Antibody Fv variants against a Bacillus DUF5348 domain-containing protein

Target: MKKEMKVEVTEDFSIYDHTGKVLLQEFREGEQYDVKLNDDTWEFICGETVAAEYDQFGKLTVHDCFKVIQ

Starting Fv (heavy chain H: and light chain L:, each numbered sequentially; target residues take no prefix): VH: QVQLQQSDAELVKPGASVKISCKASGYNFTSHQLHWVKQKPEQGLEWIGYIDARYDKTKYNEKFKGKATLTADKSSSTAYMQLNSLTSEDSAVYFCKMNSKEYWGQGTTLTVSS VL: DIVMTQSQKFMSTSLGNRVSVTCKASQNVDIYVAWFQQKPGQSPKTLIYSASKRASGVPDRFTGSGSGTDFTLTINNVQSEDLAEYFCQQGEELPYTFGGGTKLEIK

Here is the predicted structure of the unmutated complex.
């Protein structure tokens, strides 16, 4: 089970708050981030979003706008 | 505490559409895929698809393309499944499920009366 | 689609016994199998994920094993509350298919 990895943003996207109106963060294609597993949620948090998570089968699921690079 | 609260049982006529809701609480609704599962009495379970509300992305079991439409409302932390052109074969209990290891909704019974 | 086959539809046992529920995949699914328990009138409850890891709150008497195509849920020291139907599901590839279920009766 991976606990750390590096991810790369695969396309531009923006994160908004729960109302959909307040911009929280922007991501640009090619940006790279080091991310660590949150042991409580099984998510790899990347700023205001989740880049990847372990799913209901224990399989690492990478969110659509990210790819794992290390 | 994570909770998935589904809408009440529905009795509908053939040919109609229905929209089943699944309201999430106790976690960040946009952090997880929400899956939908069909169960007919005395039959197995069928995976319908999932929605990832953050990216408005869906994946469907090919058997349910055209039958089911998955949507989500981030502001209310609620996922929806619309079932179209209902027939008796659509009568079932429908569950939402967080893609985590532990959390299922209570189920929504759909009865399509002919 | 990957077919998940639970060859025993019904099983009967006595309190305190050990039972094994099997699930066979039509192709390699690595360890990406979950097991669920469903009691009458209730939603399914996750017991096992990653073929062998217990979900939170699941008693130690439930164990899972296997990889590839052959998977087993073992219930040791069967209790009366274990009266239920048990399903496997694979998560290796879409669509995430379920086994047909195994109903456990306790004599």
């Amino acid at each position: 089970m991976k606990k750390e990895m590096k991810v790369e943003v695969t396309e531009d996207f923006s994160i908004y708050d729960h109302t959909g109106k307040v911009l929280l963060q922007e991501f640009r294609e090619g940006e790279q981030y080091d991310v660590k597993l949150n042991d409580d949620t099984w998510e790899f948090i990347c700023g205001e979003t989740v880049a990847a998570e372990y799913d209901q089968f224990g399989k690492l699921t990478v969110h659509d706008c990210f790819k794992v690079i290390q | 505490q994570v909770q998935l609260q589904q809408s009440d049982a529905e009795l509908v006529k053939p040919g109609a559409s229905v929209k089943i809701s699944c309201k999430a609480s106790g976690y960040n609704f946009t952090s997880h895929q929400l899956h939908w599962v069909k169960q007919k009495p005395e039959q197995g379970l069928e995976w319908i698809g999932y929605i990832d509300a953050r990216y408005d992305k869906t994946k469907y079991n090919e058997k349910f393309k055209g039958k089911a439409t998955l949507t989500a409302d981030k502001s209310s932390s609620t996922a929806y499944m619309q079932l179209n052109s209902l027939t008796s074969e659509d009568s079932a209990v429908y569950f939402c499920k967080m893609n985590s290891k532990e959390y299922w909704g209570q189920g929504t019974t759909l009865t399509v009366s002919s | 689609d990957i077919v998940m086959t639970q060859s025993q539809k019904f099983m009967s046992t006595s309190l305190g016994n050990r039972v094994s529920v099997t699930c066979k995949a039509s192709q390699n699914v690595d360890i990406y199998v979950a097991w669920f328990q469903q009691k009458p009138g209730q939603s399914p409850k996750t017991l096992i994920y990653s073929a062998s890891k217990r979900a939170s709150g699941v008693p130690d008497r439930f164990t899972g094993s296997g990889s590839g195509t052959d998977f087993t849920l073992t219930i040791n020291n069967v209790q009366s509350e274990d009266l239920a139907e048990y399903f496997c599901q694979q998560g290796e590839e879409l669509p995430y298919t379920f086994g047909g279920g195994t109903k456990l009766e306790i004599k």

All structures and binding outcomes here are computational predictions, and none has been measured.

1. H:K101 in CDR-H3 packs against W42. Is the H:K101S variant predicted to bind more tightly than the reference, the best design so far? Result: No, just as tightly, so the reference stays. Serine leaves W42 and only grazes Q56, suggesting that this lysine's packing adds little in the starting design.

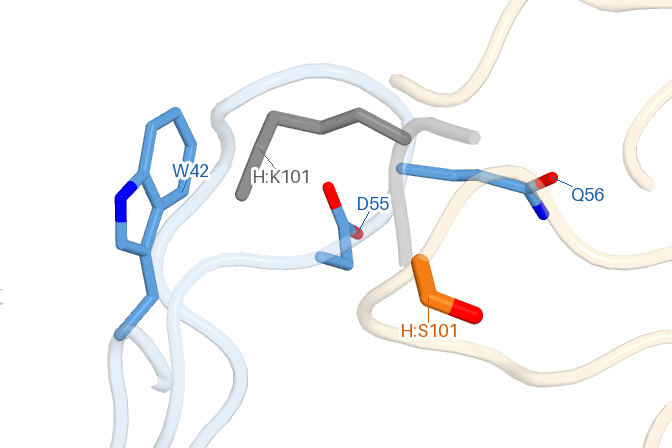
H:K101S near W42, D55 and Q56, with the old side chain gray, the new one orange and target residues blue. Dashes in these pictures mark polar contacts in a single prediction; the discussion ignores those that don't recur across predictions.

2. H:N99 in CDR-H3 hydrogen-bonds to E53 and pairs backbones with Q56. With H:N99S, is predicted binding tightened or loosened? Result: Seemingly neither, and the reference stays. Serine hardly reaches either residue, and H:H32 also loses its bond to E53. The contacts do not explain why these losses are tolerated.

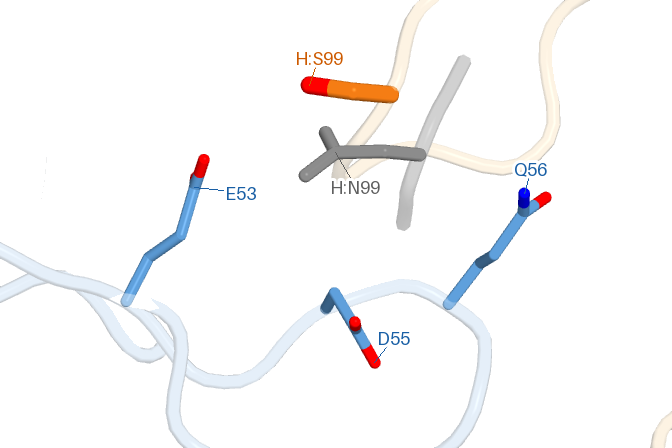
H:N99S near E53, D55 and Q56.

3. L:S50 in CDR-L2 hydrogen-bonds to the F57 backbone, while L:G91 in CDR-L3 brushes F57 and K59. What is the predicted consequence of L:S50A/L:G91S? Result: Reduced binding, so both are dropped. The complex cannot be modelled reliably. Losing a hydroxyl or crowding F57 could be responsible, but the substitutions are not tested separately.

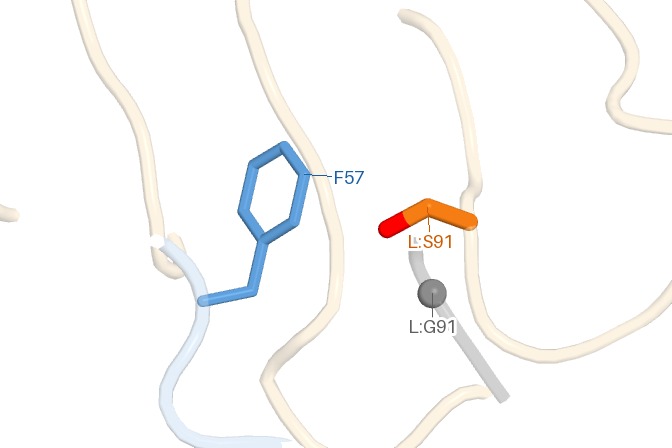
L:G91S beside F57.

4. L:Y32 in CDR-L1 lies against F57, G58 and K59. Is L:Y32R expected to bind more tightly than the reference? Result: No, less tightly, and it is set aside. No dependable binding arrangement emerges. A flat ring probably suits this surface better than a flexible, positive side chain next to K59.

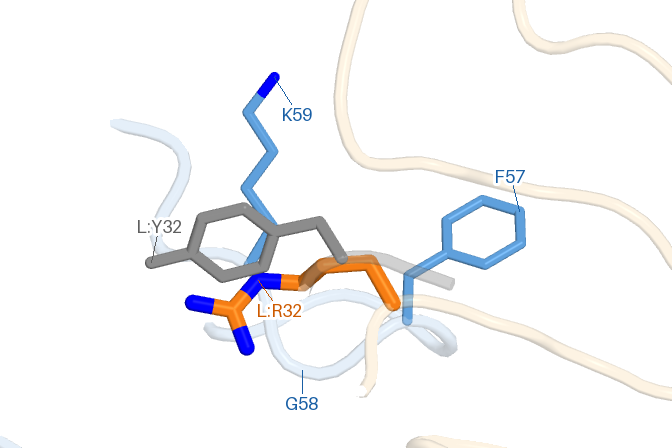
L:Y32R near F57, G58 and K59.

5. H:K57 in CDR-H2 rests on D64, while L:K53 in CDR-L2 has no lasting target contact. Does H:K57R/L:K53D tighten or loosen modelled binding? Result: Apparently neither, so neither is kept. Arginine forms a salt bridge with E11 and packs on D64 and C65, while the aspartate stays clear of the target. Elsewhere, hydrogen bonds form to E53 and H63 and others break at E43, T49 and Q56, so gains and losses may cancel.

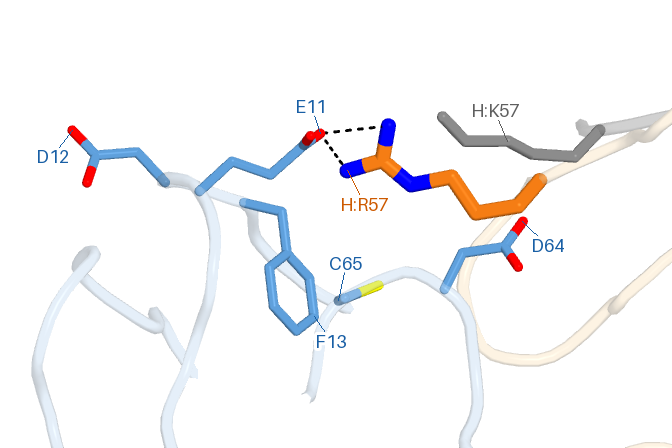
H:K57R near E11, D64 and C65.

6. H:Q33 in CDR-H1 skims T61, while H:Y55 in CDR-H2 packs against F13, H63 and C65 and hydrogen-bonds to T49. How is H:Q33Y/H:Y55M predicted to affect binding? Result: Enhanced binding, and this variant becomes the reference. The new tyrosine covers T61 and H63 and bonds to E53 through its backbone. Methionine settles on D64 and C65, and H:R54 gains a bond to the D64 backbone. The pair may fit this patch more closely, though neither can be credited alone.

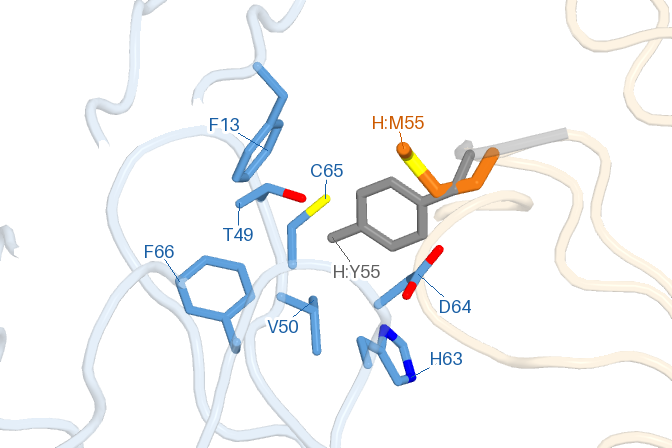
H:Y55M near F13, T49, H63, D64 and C65.

7. H:H32 in CDR-H1 hydrogen-bonds to E43 and E53, and H:N99 now bonds to E53, T61 and the Q56 backbone. Is H:H32R/H:N99L predicted to bind more tightly than the reference? Result: No, less tightly, so both are dropped. Arginine keeps only E43, as a salt bridge. Leucine packs on D55 and Q56 and retains the backbone pairing, but its side chain cannot hydrogen-bond. Leaving E53 short of partners may contribute.

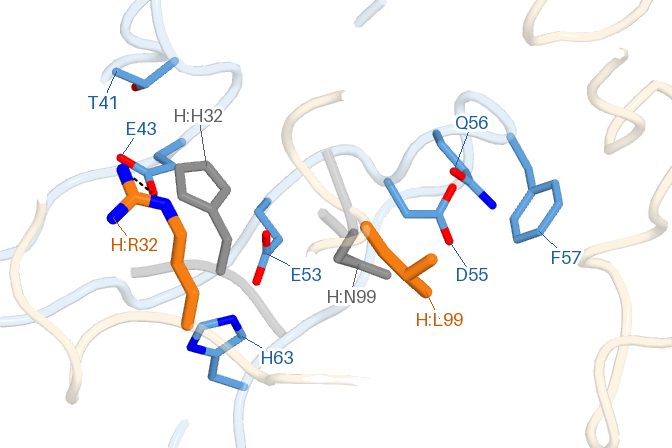
H:H32R/H:N99L near E43, E53, D55 and Q56.

8. H:S31 in CDR-H1 hydrogen-bonds to E43. With H:S31E, is predicted binding tightened or loosened? Result: Neither, by the look of it, and the reference stays. Glutamate gives up the like-charged E43 and instead packs on T49 and V50, bonding to T49 and the V50 backbone. This seems to exchange contacts without net benefit.

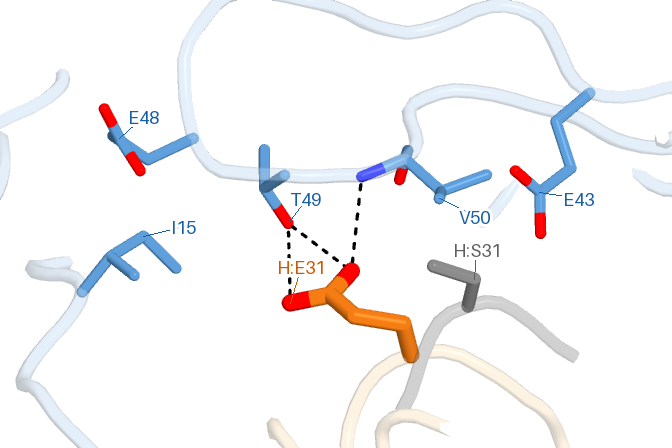
H:S31E near E43, T49 and V50.

9. H:K101 now bonds to the D40 backbone and packs on T41 and W42, while L:Y32 covers F57, G58 and K59. What is the expected consequence of H:K101Y/L:Y32S? Result: Greatly reduced binding, and neither is kept. The new tyrosine finds no stable contact, and serine touches only K59. Weakening two sites at once probably explains the large drop, though their shares are unknown.

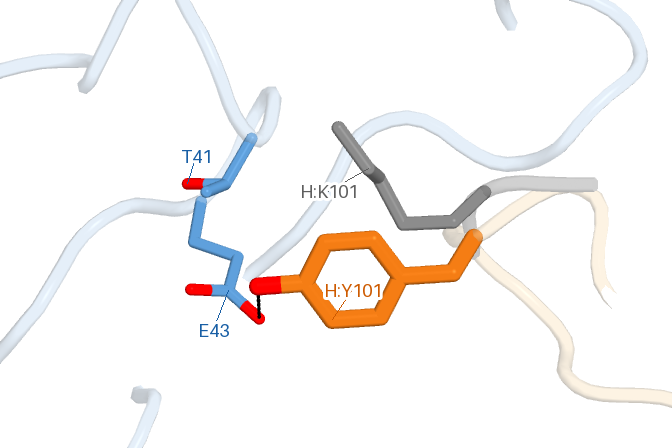
H:K101Y near T41 and E43, with the old binder laid onto the new pose.

10. H:K101L replaces only the lysine that reaches D40, T41 and W42. Is this variant predicted to bind more tightly than the reference? Result: No, less tightly, so lysine stays. Leucine packs on W42 and Q56 but cannot bond to D40, and neighbouring H:S100 loses W42 and E53. Lysine may matter more now that it reaches D40, which it did not when serine was tolerated.

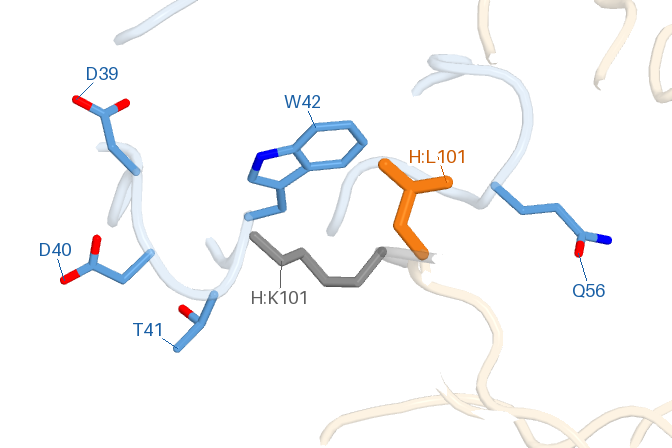
H:K101L near D40, T41, W42 and Q56.

11. H:H32R alone replaces the histidine bonded to both E43 and E53. Is modelled binding tightened or loosened? Result: Loosened, by the look of it, so histidine stays. Arginine packs on both glutamates and forms a salt bridge with E43, but the hydrogen bond to E53 is gone. Bridging the two acids seems to count for more than adding positive charge.

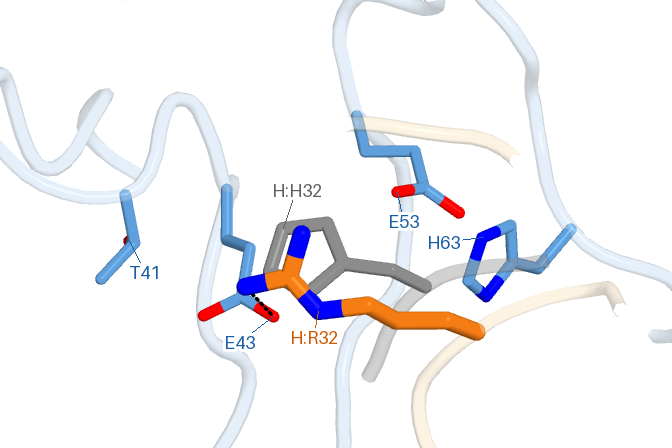
H:H32R near E43 and E53.

12. L:Y96 in CDR-L3 packs against F57. What is the predicted effect of L:Y96W? Result: Enhanced binding, making this the reference. Tryptophan retains F57 and extends over D55 and Q56. Its larger ring probably covers this turn of the target more fully, outweighing a lost bond from H:S100 to E53.

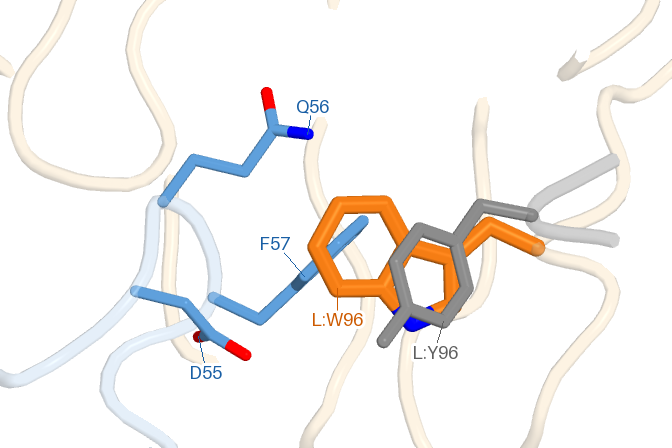
L:Y96W near D55, Q56 and F57.

13. H:S31 now packs on E43 and V50 as well as bonding to E43. Is H:S31E expected to bind more tightly than this reference? Result: No, less tightly, so serine stays. Glutamate makes the same T49 and V50 contacts as in variant 8, and H:N99 loses its packing on D55. Serine may now have more to give up, but the contacts do not clearly explain the different outcome.

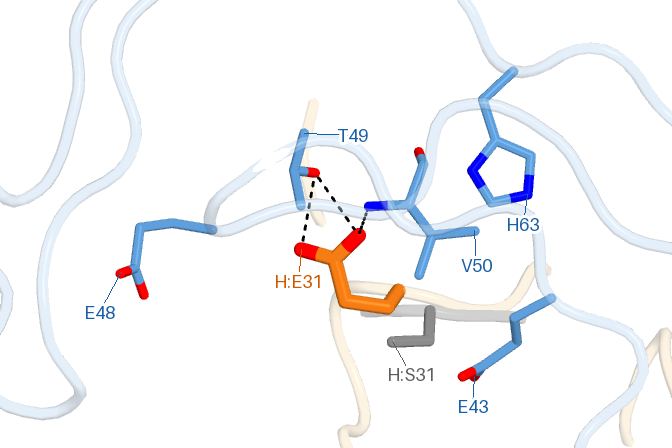
H:S31E near E43, T49 and V50.

14. L:Q89 in CDR-L3 also packs against F57. With L:Q89V, is predicted binding tightened or loosened? Result: Tightened, it appears, and this becomes the reference. Valine still touches F57, while H:K97 loses its bond to Q56 and L:W96 leaves D55. No added contact explains the gain, but a compact nonpolar group may suit the phenyl ring better than an amide.

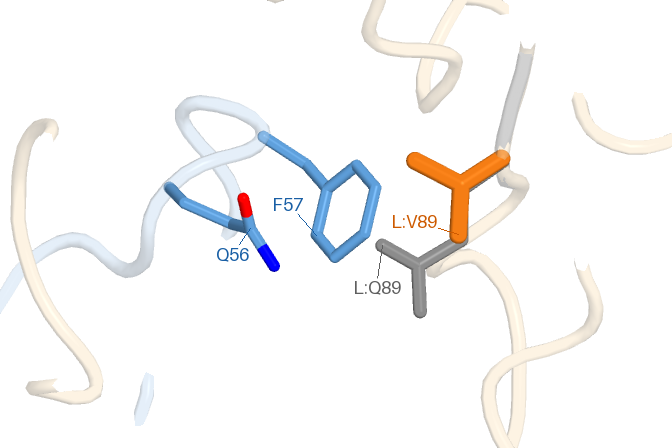
L:Q89V near Q56 and F57.

15. L:A34 in CDR-L1 sits against F57, and L:K53 just brushes M1. What is the computed consequence of L:A34Y/L:K53L? Result: Greatly reduced binding, so both are dropped. Tyrosine contacts Q56 and F57, leucine makes no lasting contact, and the heavy chain loses bonds to E43, E53 and D64. Crowding around F57 is plausible, although neither substitution is tested alone.

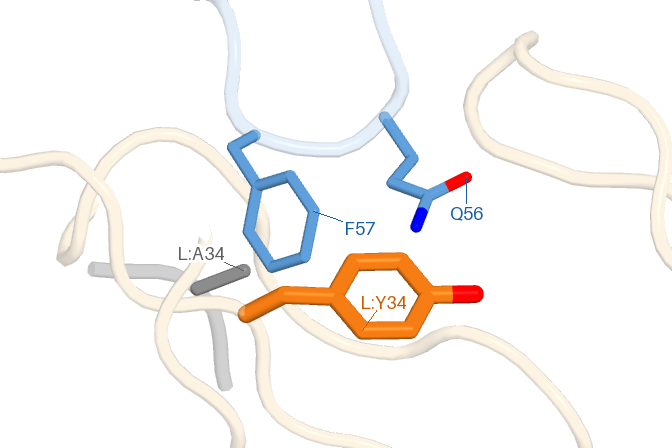
L:A34Y near Q56 and F57.

16. L:G91 lies at the edge of F57 and K59. Is L:G91D predicted to bind more tightly than the reference? Result: No, far less tightly, so glycine stays. Aspartate packs on F57 and its backbone bonds to K59, but its charge sits close to D55. Repulsion is a likely cause, and bulk may also matter, since the variant with serine here fared worse too.

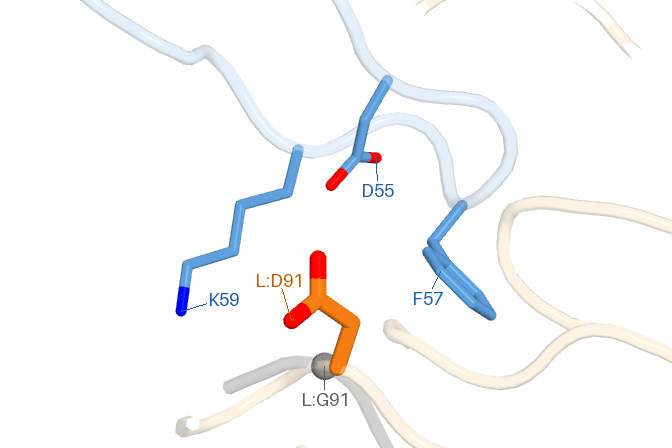
L:G91D near D55, F57 and K59.

The best design overall is variant 14, which carries H:Q33Y/H:Y55M/L:Q89V/L:Y96W and is predicted to bind far better than the start, with a confidently modelled interface.

Final Fv: VH: QVQLQQSDAELVKPGASVKISCKASGYNFTSHYLHWVKQKPEQGLEWIGYIDARMDKTKYNEKFKGKATLTADKSSSTAYMQLNSLTSEDSAVYFCKMNSKEYWGQGTTLTVSS VL: DIVMTQSQKFMSTSLGNRVSVTCKASQNVDIYVAWFQQKPGQSPKTLIYSASKRASGVPDRFTGSGSGTDFTLTINNVQSEDLAEYFCVQGEELPWTFGGGTKLEIK

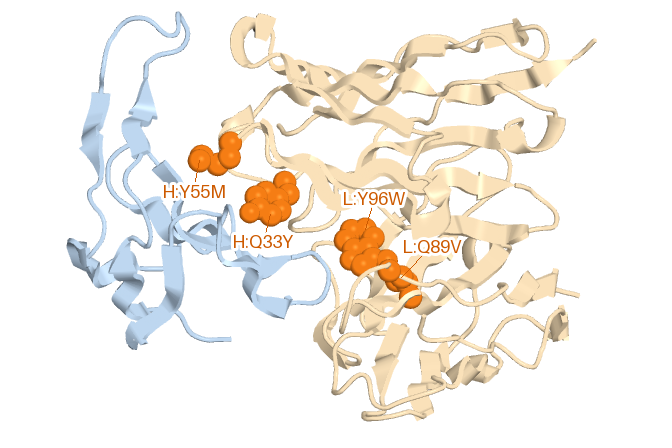
The whole final complex, with the target pale blue, the binder pale orange and side chains that differ from the start as orange spheres.

The predictions favor a close, largely nonpolar enclosure for F57: aromatic rings at L:Y32, L:Y49 and L:W96, small side chains at L:A34 and L:V89, and glycine at L:G91. Around it, L:S50 bonds to the F57 backbone and L:E92 forms a salt bridge with K59.

On the heavy chain, they favor hydrogen-bonding groups facing the target's acids: H:S31 at E43, H:H32 between E43 and E53, and H:K101 at the D40 backbone. H:N99 bonds to E53, T61 and Q56, although serine was tolerated there in the starting design. H:Y33 and H:M55 together cover T61, H63 and C65, with H:R54 and H:K57 engaging D64.

The predictions argue against an acid near D55, arginine in place of H:H32 or L:Y32, and leucine in place of H:K101. More tentatively, they also discourage extra bulk at L:A34 or L:G91.